A glutamate on one helix of the target is the hub of this site: in the starting model, both hydrogen bonds and aromatic rings from the binder converge on it. The target is a bacterial bacteriocin resistance YdeI/OmpD-like protein, and the binder is a nanobody. All structures and binding outcomes here are computed, not measured.

Target sequence: METNTSIPEDLQKLFDQKETAYKNFQSFSASSKRIILEWILKAKKTETREKRIVHTVELAERNIKANH

Starting nanobody: EVQLVESGGGLVQPGGSLRLSCAASGFEFRFYFMSWVRQAPGKGLEWIGRISVFGNTKYNPSLKSLVTISRDNSKNTLYLQMNSLRAEDTATYYCAREDPAKVDSDDDLEALGYWGQGTTVTVSS

Predicted structure:
């Protein structure tokens, strides 16, 4: 059964424009990626989700894990 | 170097309309939340609203009917459209970039990391 490790469409759209961030994110461990994706999913408000997505991509550009 | 330069301010009659612009440079504009803030003479800062990287807007409830925020990522430009202007809308209007490290801040002003110099709007007969 697939876990919540799938990149949601809105996050993927930003990764499509940030190749280095995408490659770095995909190099994170499965558990690290799950922590980040669950943090994004937990956002109750759309605005908070968007901020978490942007933060995730910006840190991944620098090879840094968001929410850690 | 991050720069935000507001323009379009000036004198306008009550009931009039005005569009302010904010030219951004020194960063990847399309990946930042952007806000407008104003300060009337002798008053504190008043957050007007923000626009997300996806174009979704949120406004100060007291100003929502008077303002519209938009962005043009191809021109690195943020806009504030103001309609039905009143004397109390006289203020200096600032463009500001949100600090992405402040992702969970509850304070709309505290989240702002870089500010422009402001452009002055005077609403007078």
């Amino acid at each position: 059964m697939e876990t919540n490790t799938s990149i949601p469409e809105d996050l993927q759209k930003l990764f499509d424009q940030k190749e280095t961030a995408y490659k770095n994110f995909q190099s994170f461990s499965a558990s690290s990626k799950r922590i980040i994706l669950e943090w994004i999913l937990k956002a109750k408000k759309t605005e908070t989700r968007e901020k978490r997505i942007v933060h995730t991509v910006e840190l991944a550009e620098r090879n840094i894990k968001a929410n850690h | 170097e991050v720069q935000l330069v507001e323009s379009g301010g000036g004198l306008v009659q009550p009931g009039g309309s005005l569009r302010l612009s904010c030219a951004a440079s020194g960063f990847e504009f399309r990946f930042y939340f952007m806000s407008w803030v104003r300060q009337a003479p002798g008053k504190g800062l008043e957050w007007i609203g923000r626009i997300s990287v996806f174009g979704n807007t949120k406004y100060n409830p007291s100003l929502k009917s008077l303002v519209t925020i938009s962005r043009d990522n191809s021109k690195n430009t943020l806009y504030l459209q103001m309609n039905s202007l009143r004397a109390e809308d006289t203020a200096t209007y600032y463009c500001a970039r949100e600090d992405p490290a402040k992702v969970d801040s509850d304070d709309d002003l505290e989240a702002l990391g870089y500010w422009g110099q402001g452009t002055t709007v005077t609403v007078s007969s």

Numbering runs sequentially along each chain, with no antibody scheme. Each variant is made from, and compared with, the incumbent, the best design so far. Its mutations carry forward only if it takes that place.

## Variant 1

What's the verdict on R50W+S52H?

Prediction: Unfavourable, with weaker binding. In the binder's CDR2, R50 forms a salt bridge with target E47, and S52 hydrogen-bonds to the hub glutamate, E50. The variant cannot be placed reliably, perhaps because it loses a charge pair and crowds a polar contact.

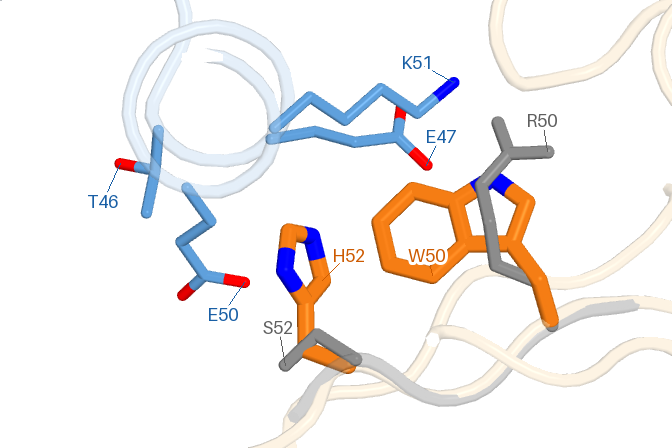
R50W+S52H laid onto the incumbent's pose near target E47, E50 and K51, with old side chains gray, new ones orange and target residues blue. The close-ups each come from a single predicted structure, whose polar contacts are dashed; the text goes by what most predictions agree on, which may be fewer bonds.

## Variant 2

Is N56Y+E98I an improvement on the incumbent?

Prediction: No, a step backward. N56 in CDR2 hydrogen-bonds to target E50, while E98 in CDR3 pairs with target K51. Isoleucine cannot form that salt bridge and tyrosine is much bulkier than asparagine; either could explain why the docking becomes uncertain.

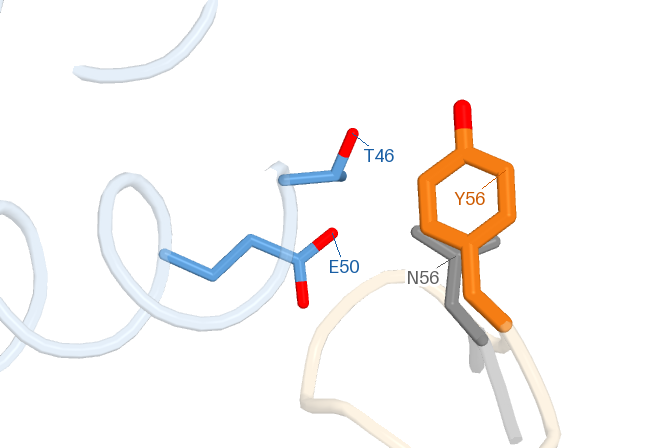
N56Y beside target T46 and E50.

## Variant 3

With F33N+F54R, does the binder hold on any differently?

Prediction: Yes, it loses hold. F33 in CDR1 rests against target E50 and K51, and F54 in CDR2 against target D10, L14 and E50. No dependable arrangement emerges without the rings, suggesting that polar replacements cover these surfaces poorly.

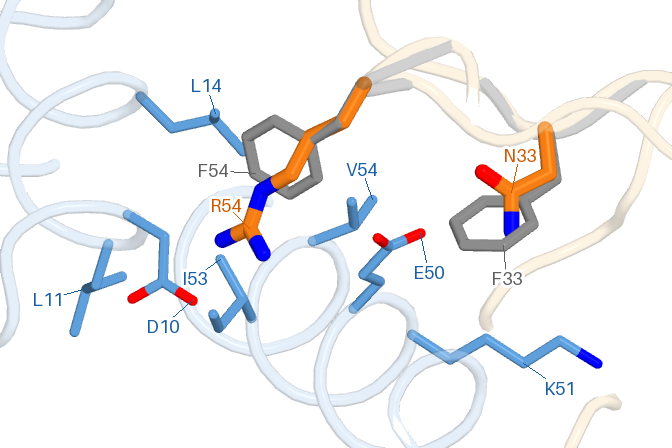
F33N+F54R on the incumbent's pose, near target D10, L14, E50 and K51.

## Variant 4

Would E28P+F31I be worth keeping?

Prediction: No, binding declines. In CDR1, E28 pairs with target K18, and F31 lies against target Q17 and K18. The variant's position is unresolved, so the lost charge, stiffer backbone and missing ring all remain possible causes.

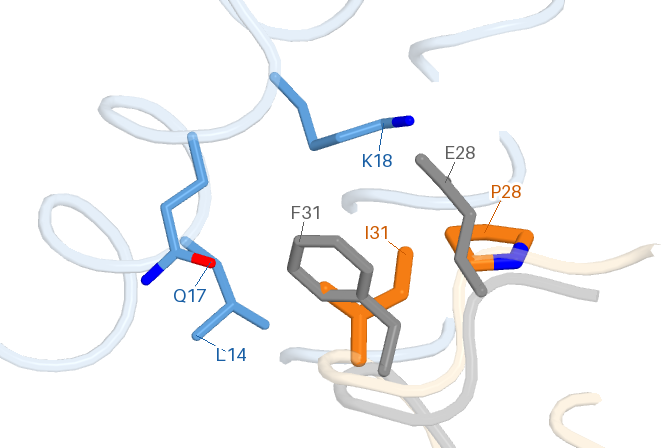
E28P+F31I beside target L14, Q17 and K18.

## Variant 5

In what direction, if any, does R30Y+V53P move binding?

Prediction: Sharply upward, making this the incumbent. Where R30 in CDR1 only grazes target Q17, Y30 lies against it and hydrogen-bonds to its backbone. P53 keeps valine's contact with target V54 and may steady CDR2. Binder F31 also leaves target Q17 for V54, V57 and E58. Neither mutation can claim the gain alone.

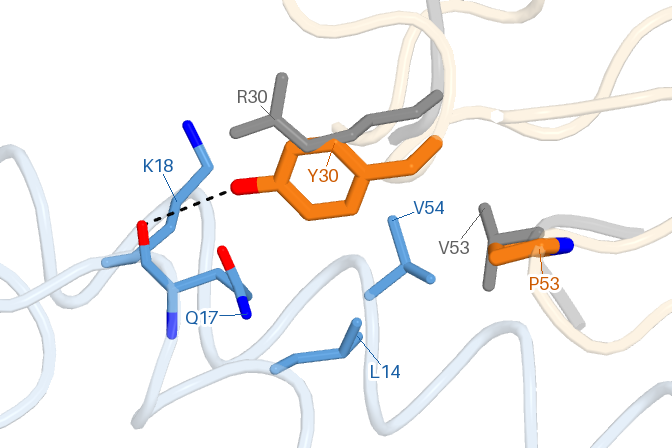
R30Y+V53P with target L14, Q17, K18 and V54.

## Variant 6

What's the verdict on Y30R+S52D?

Prediction: Unfavourable, with far weaker binding. The binder gives up the tyrosine bonded to target Q17 and replaces the serine bonded to target E50 with an acid. Repulsion is plausible, though there is no trustworthy structure to show it.

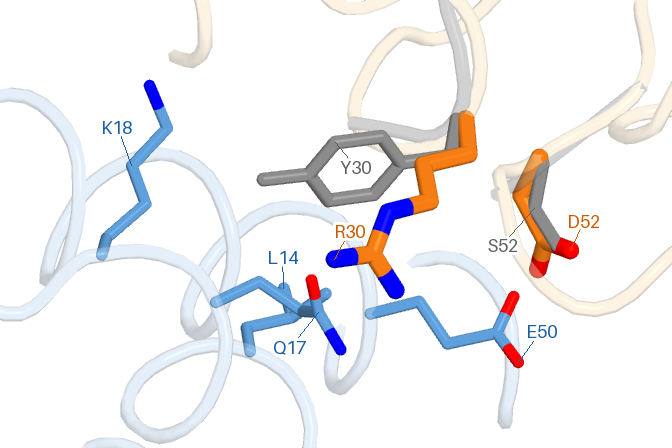
Y30R+S52D on the incumbent's pose, near target Q17 and E50.

## Variant 7

Does P53V+A101H improve on the incumbent?

Prediction: No, a large step backward. Binder V53 still meets target V54. In CDR3, where A101 only brushes target H55, H101 contacts H55 and L59 and hydrogen-bonds to R62. However, binder Y30 loses its backbone bond to target Q17, and binder N56 and P100 lose some packing. Proline may help align the wider interface.

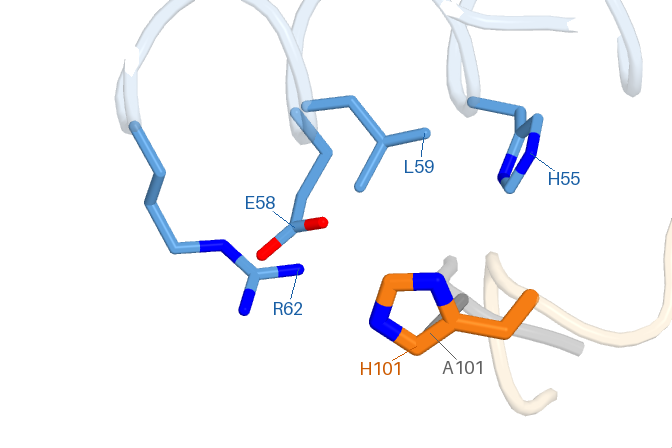
A101H among target H55, E58, L59 and R62.

## Variant 8

Does P53A+P100R change the binder's hold?

Prediction: Yes, it loosens greatly. Binder A53 lacks proline's contact with target V54. In CDR3, R100 gains a salt bridge to target E58 but loses P100's contact with target V54 and backbone hydrogen bond to target H55. The new charge pair apparently cannot repay those losses.

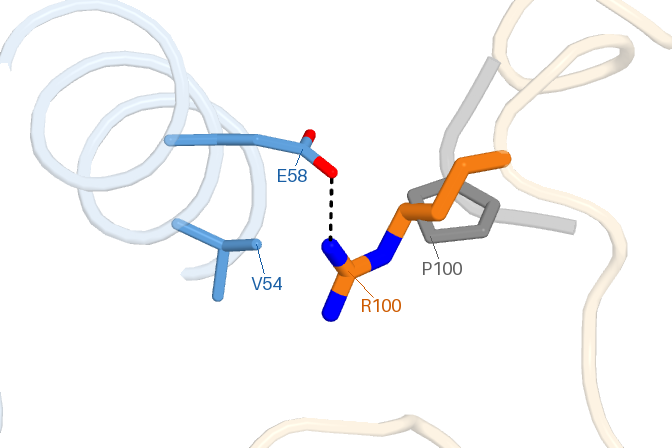
P100R near target V54 and E58, with the old binder laid onto the new pose.

## Variant 9

Is F31W+Y32W worth adopting?

Prediction: No, binding declines steeply. Binder F31 nestles among target L14, K18, V54, V57 and E58, while binder Y32 skims E58. The model finds no convincing fit, possibly because adjacent tryptophans are too bulky here.

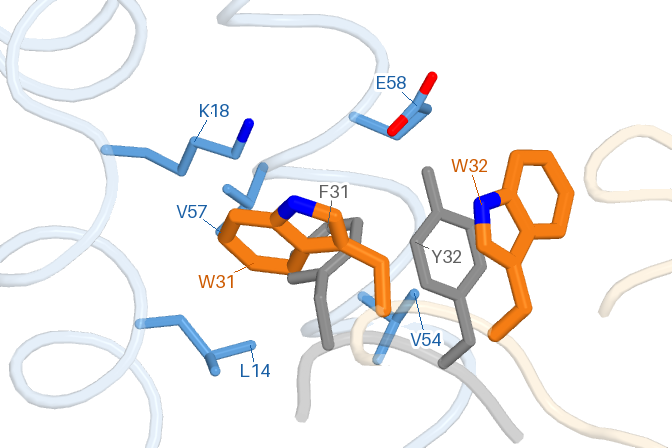
F31W+Y32W with target L14, K18, V54, V57 and E58.

## Variant 10

Which way, if any, does R50W+K58V move binding?

Prediction: Far downward. R50 and K58 in CDR2 both form salt bridges with target E47. Hydrophobic replacements would leave that acid without these partners, which may be why the binder finds no settled position.

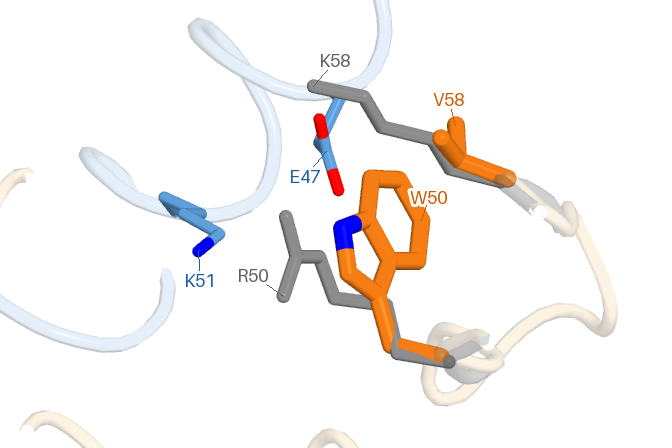
R50W+K58V on the incumbent's pose, beside target E47 and K51.

## Variant 11

What's the verdict on S52Y+N56Y?

Prediction: Unfavourable, with much weaker binding. Binder S52 and N56 both hydrogen-bond to target E50. Tyrosine can donate such bonds too, but its hydroxyl probably reaches too far, and the modelled complex becomes unreliable.

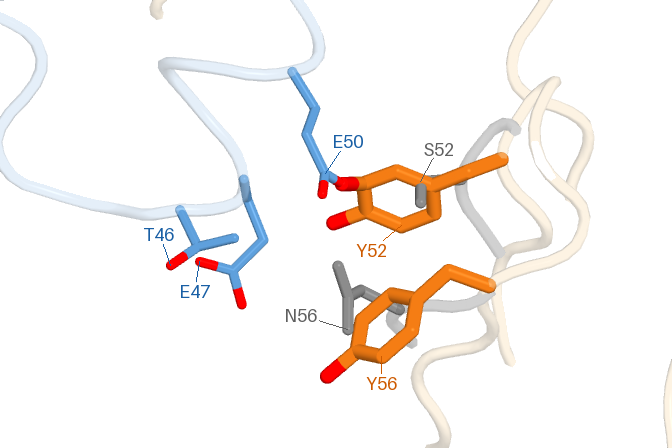
S52Y+N56Y near target T46, E47 and E50.

## Variant 12

Is Y30F+F33H an improvement?

Prediction: No, a major setback. Y30F removes the hydroxyl that likely bonds to target Q17, and F33H puts a smaller, more polar ring where the binder covers target E50, K51 and V54. With the docking in doubt, either could be responsible.

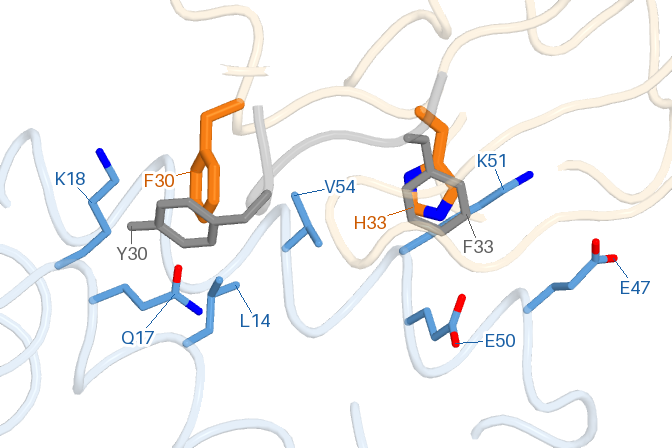
Y30F+F33H with target Q17, E50, K51 and V54.

## Variant 13

With Y30Q+R50D, does the binder hold on differently?

Prediction: Yes, far more weakly. It loses the ring against target Q17 and reverses a charge facing target E47. No clear binding mode remains, and repulsion between the acids may contribute.

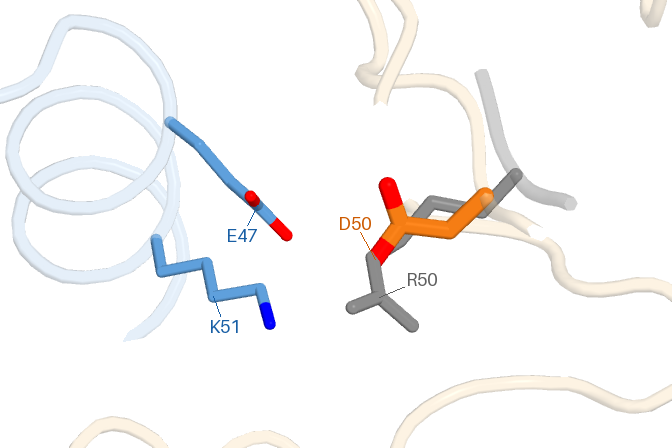
R50D beside target E47 and K51.

## Variant 14

Would Y30R+A101S be worth keeping?

Prediction: No, binding falls sharply. Binder A101 hardly reaches target H55, so losing Y30's grip on target Q17 seems the likelier cause in this setting. The variant's placement is too uncertain to confirm that.

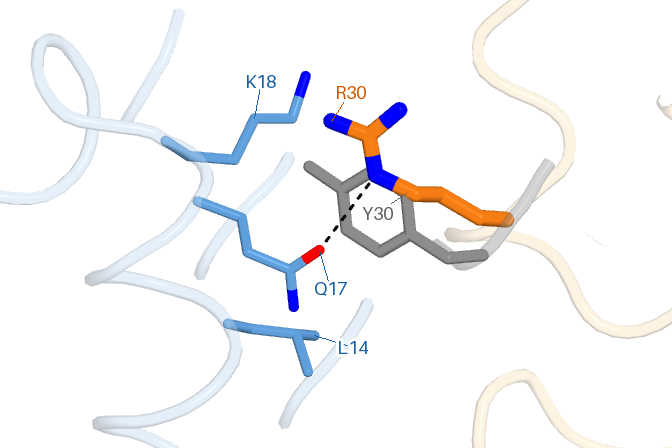
Y30R near target L14, Q17 and K18.

## Variant 15

In what direction, if any, does Y30R+F31V move binding?

Prediction: Upward, and this becomes the incumbent. Binder R30 leans on target Q17 without tyrosine's hydrogen bond. V31 meets target L14 and Q17, a smaller patch than F31 covers, and target K18 trades its salt bridge with binder E28 for a hydrogen bond with binder Y32. Since Y30R fares badly in its other pairings, the best residue at position 30 seems to depend on its neighbour.

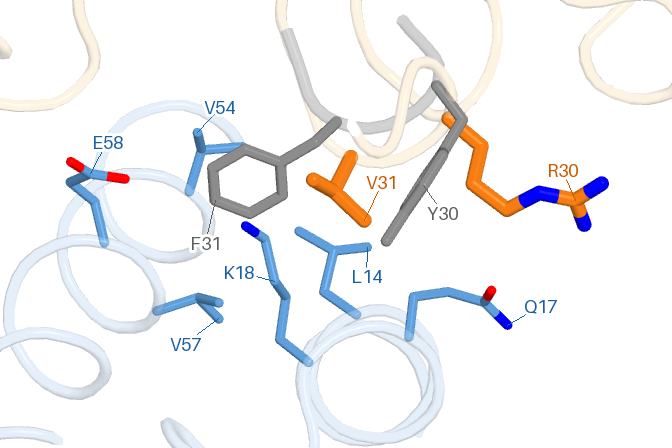
Y30R+F31V with target L14, Q17, K18, V54, V57 and E58.

## Variant 16

What's the verdict on E28T+G55D?

Prediction: Favourable: binding improves, giving a new incumbent. Binder E28 now only skirts target Q17 and K18, whereas the shorter T28 settles against K18. Binder V31 also reaches K18, and Y32 moves its hydrogen bond to target E58. Neither glycine nor aspartate at CDR2 position 55 makes lasting contact, though an indirect contribution is possible.

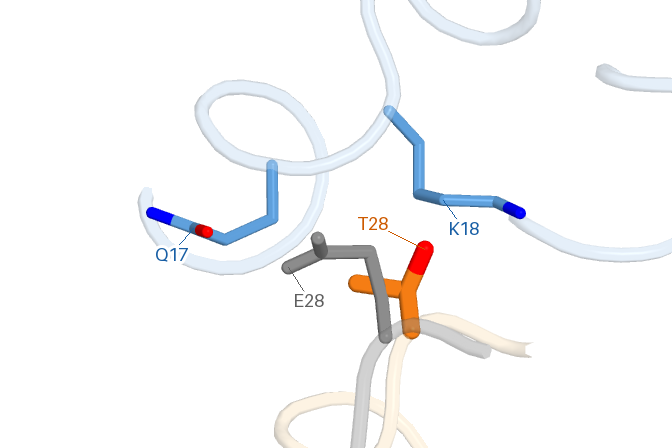
E28T beside target Q17 and K18.

## Variant 17

Does A101S+A111L improve on the incumbent?

Prediction: No, roughly equal, so the incumbent stays. Like alanine, binder S101 only brushes the target around H55, and L111 just reaches target K51. These CDR3 side chains appear too peripheral to matter much.

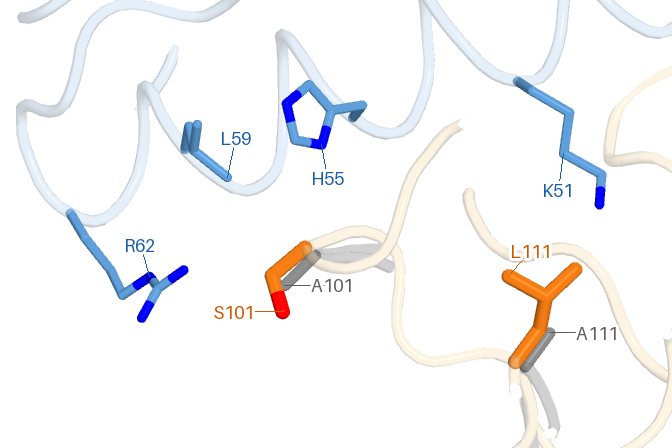
A101S+A111L near target K51, H55, L59 and R62.

## Variant 18

Does F54R+N56S change the binder's hold?

Prediction: Yes, it loses much of it. Binder F54 covers target D10, K13, L14 and E50, and binder N56 bonds to E50. Arginine may suit the ring's niche poorly, and serine may fall short of the acid, but no credible complex emerges to check.

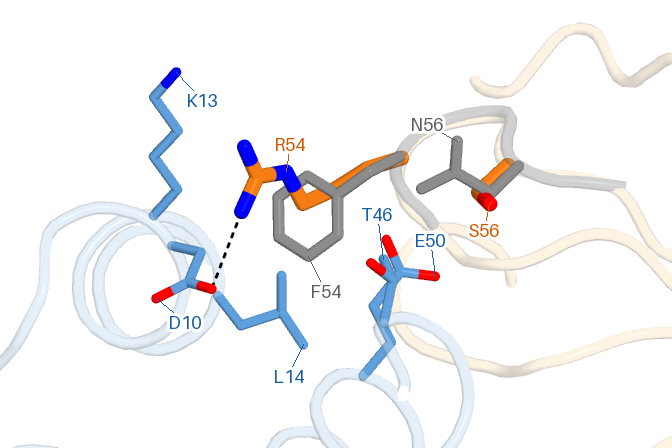
F54R+N56S with target D10, K13, L14 and E50.

## Variant 19

Is R30S+F54V worth adopting?

Prediction: No, binding declines heavily. Binder S30 swaps arginine's packing for a hydrogen bond to target Q17. The new valine, however, loses target D10, K13 and L14 and scarcely reaches E50, suggesting that this position needs size as well as hydrophobicity.

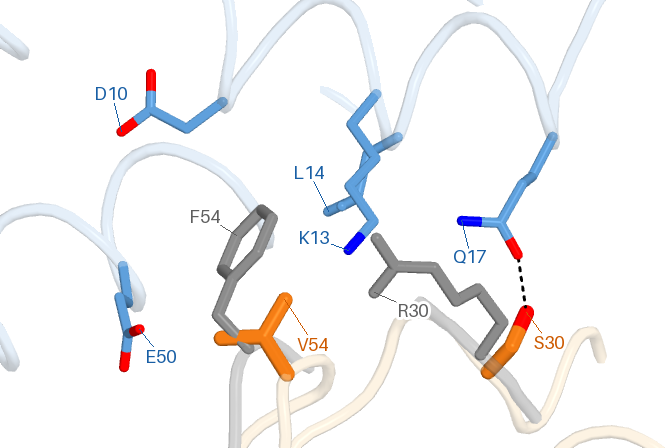
R30S+F54V with target D10, K13, L14, Q17 and E50.

## Which design comes out ahead?

Variant 16 does, with predicted binding far better than the start. It carries E28T+F31V+V53P+G55D, with position 30 back to arginine.

Final nanobody: EVQLVESGGGLVQPGGSLRLSCAASGFTFRVYFMSWVRQAPGKGLEWIGRISPFDNTKYNPSLKSLVTISRDNSKNTLYLQMNSLRAEDTATYYCAREDPAKVDSDDDLEALGYWGQGTTVTVSS

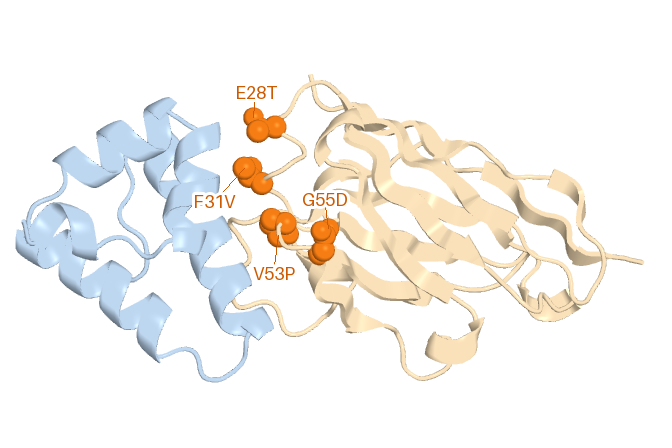
The final complex, with the target pale blue, the binder pale orange and side chains that differ from the start as orange spheres.

## What does this target want from a binder?

The predictions favour compact hydrogen-bond donors, binder S52 and N56, at target E50. They also favour matched charges nearby: binder R50 and K58 at target E47, and binder E98 at target K51.

For packing, they favour phenylalanine at binder positions 33 and 54, proline at 53 and 100 against target V54, and binder V103, never varied, along target K51, R52 and H55. CDR1 appears to work as a unit around target L14, Q17 and K18: binder Y30 with F31 does well in the model, and T28, R30 and V31, with Y32 bonding to target E58, do better in the final design.

The predictions argue against acids facing target E47 or E50, bulky rings at binder positions 52 and 56, paired tryptophans at 31 and 32, and smaller or polar replacements for binder F33 and F54. They also warn against gaining peripheral contacts at the expense of established ones. Because every variant pairs its mutations, these preferences for single positions remain inferences.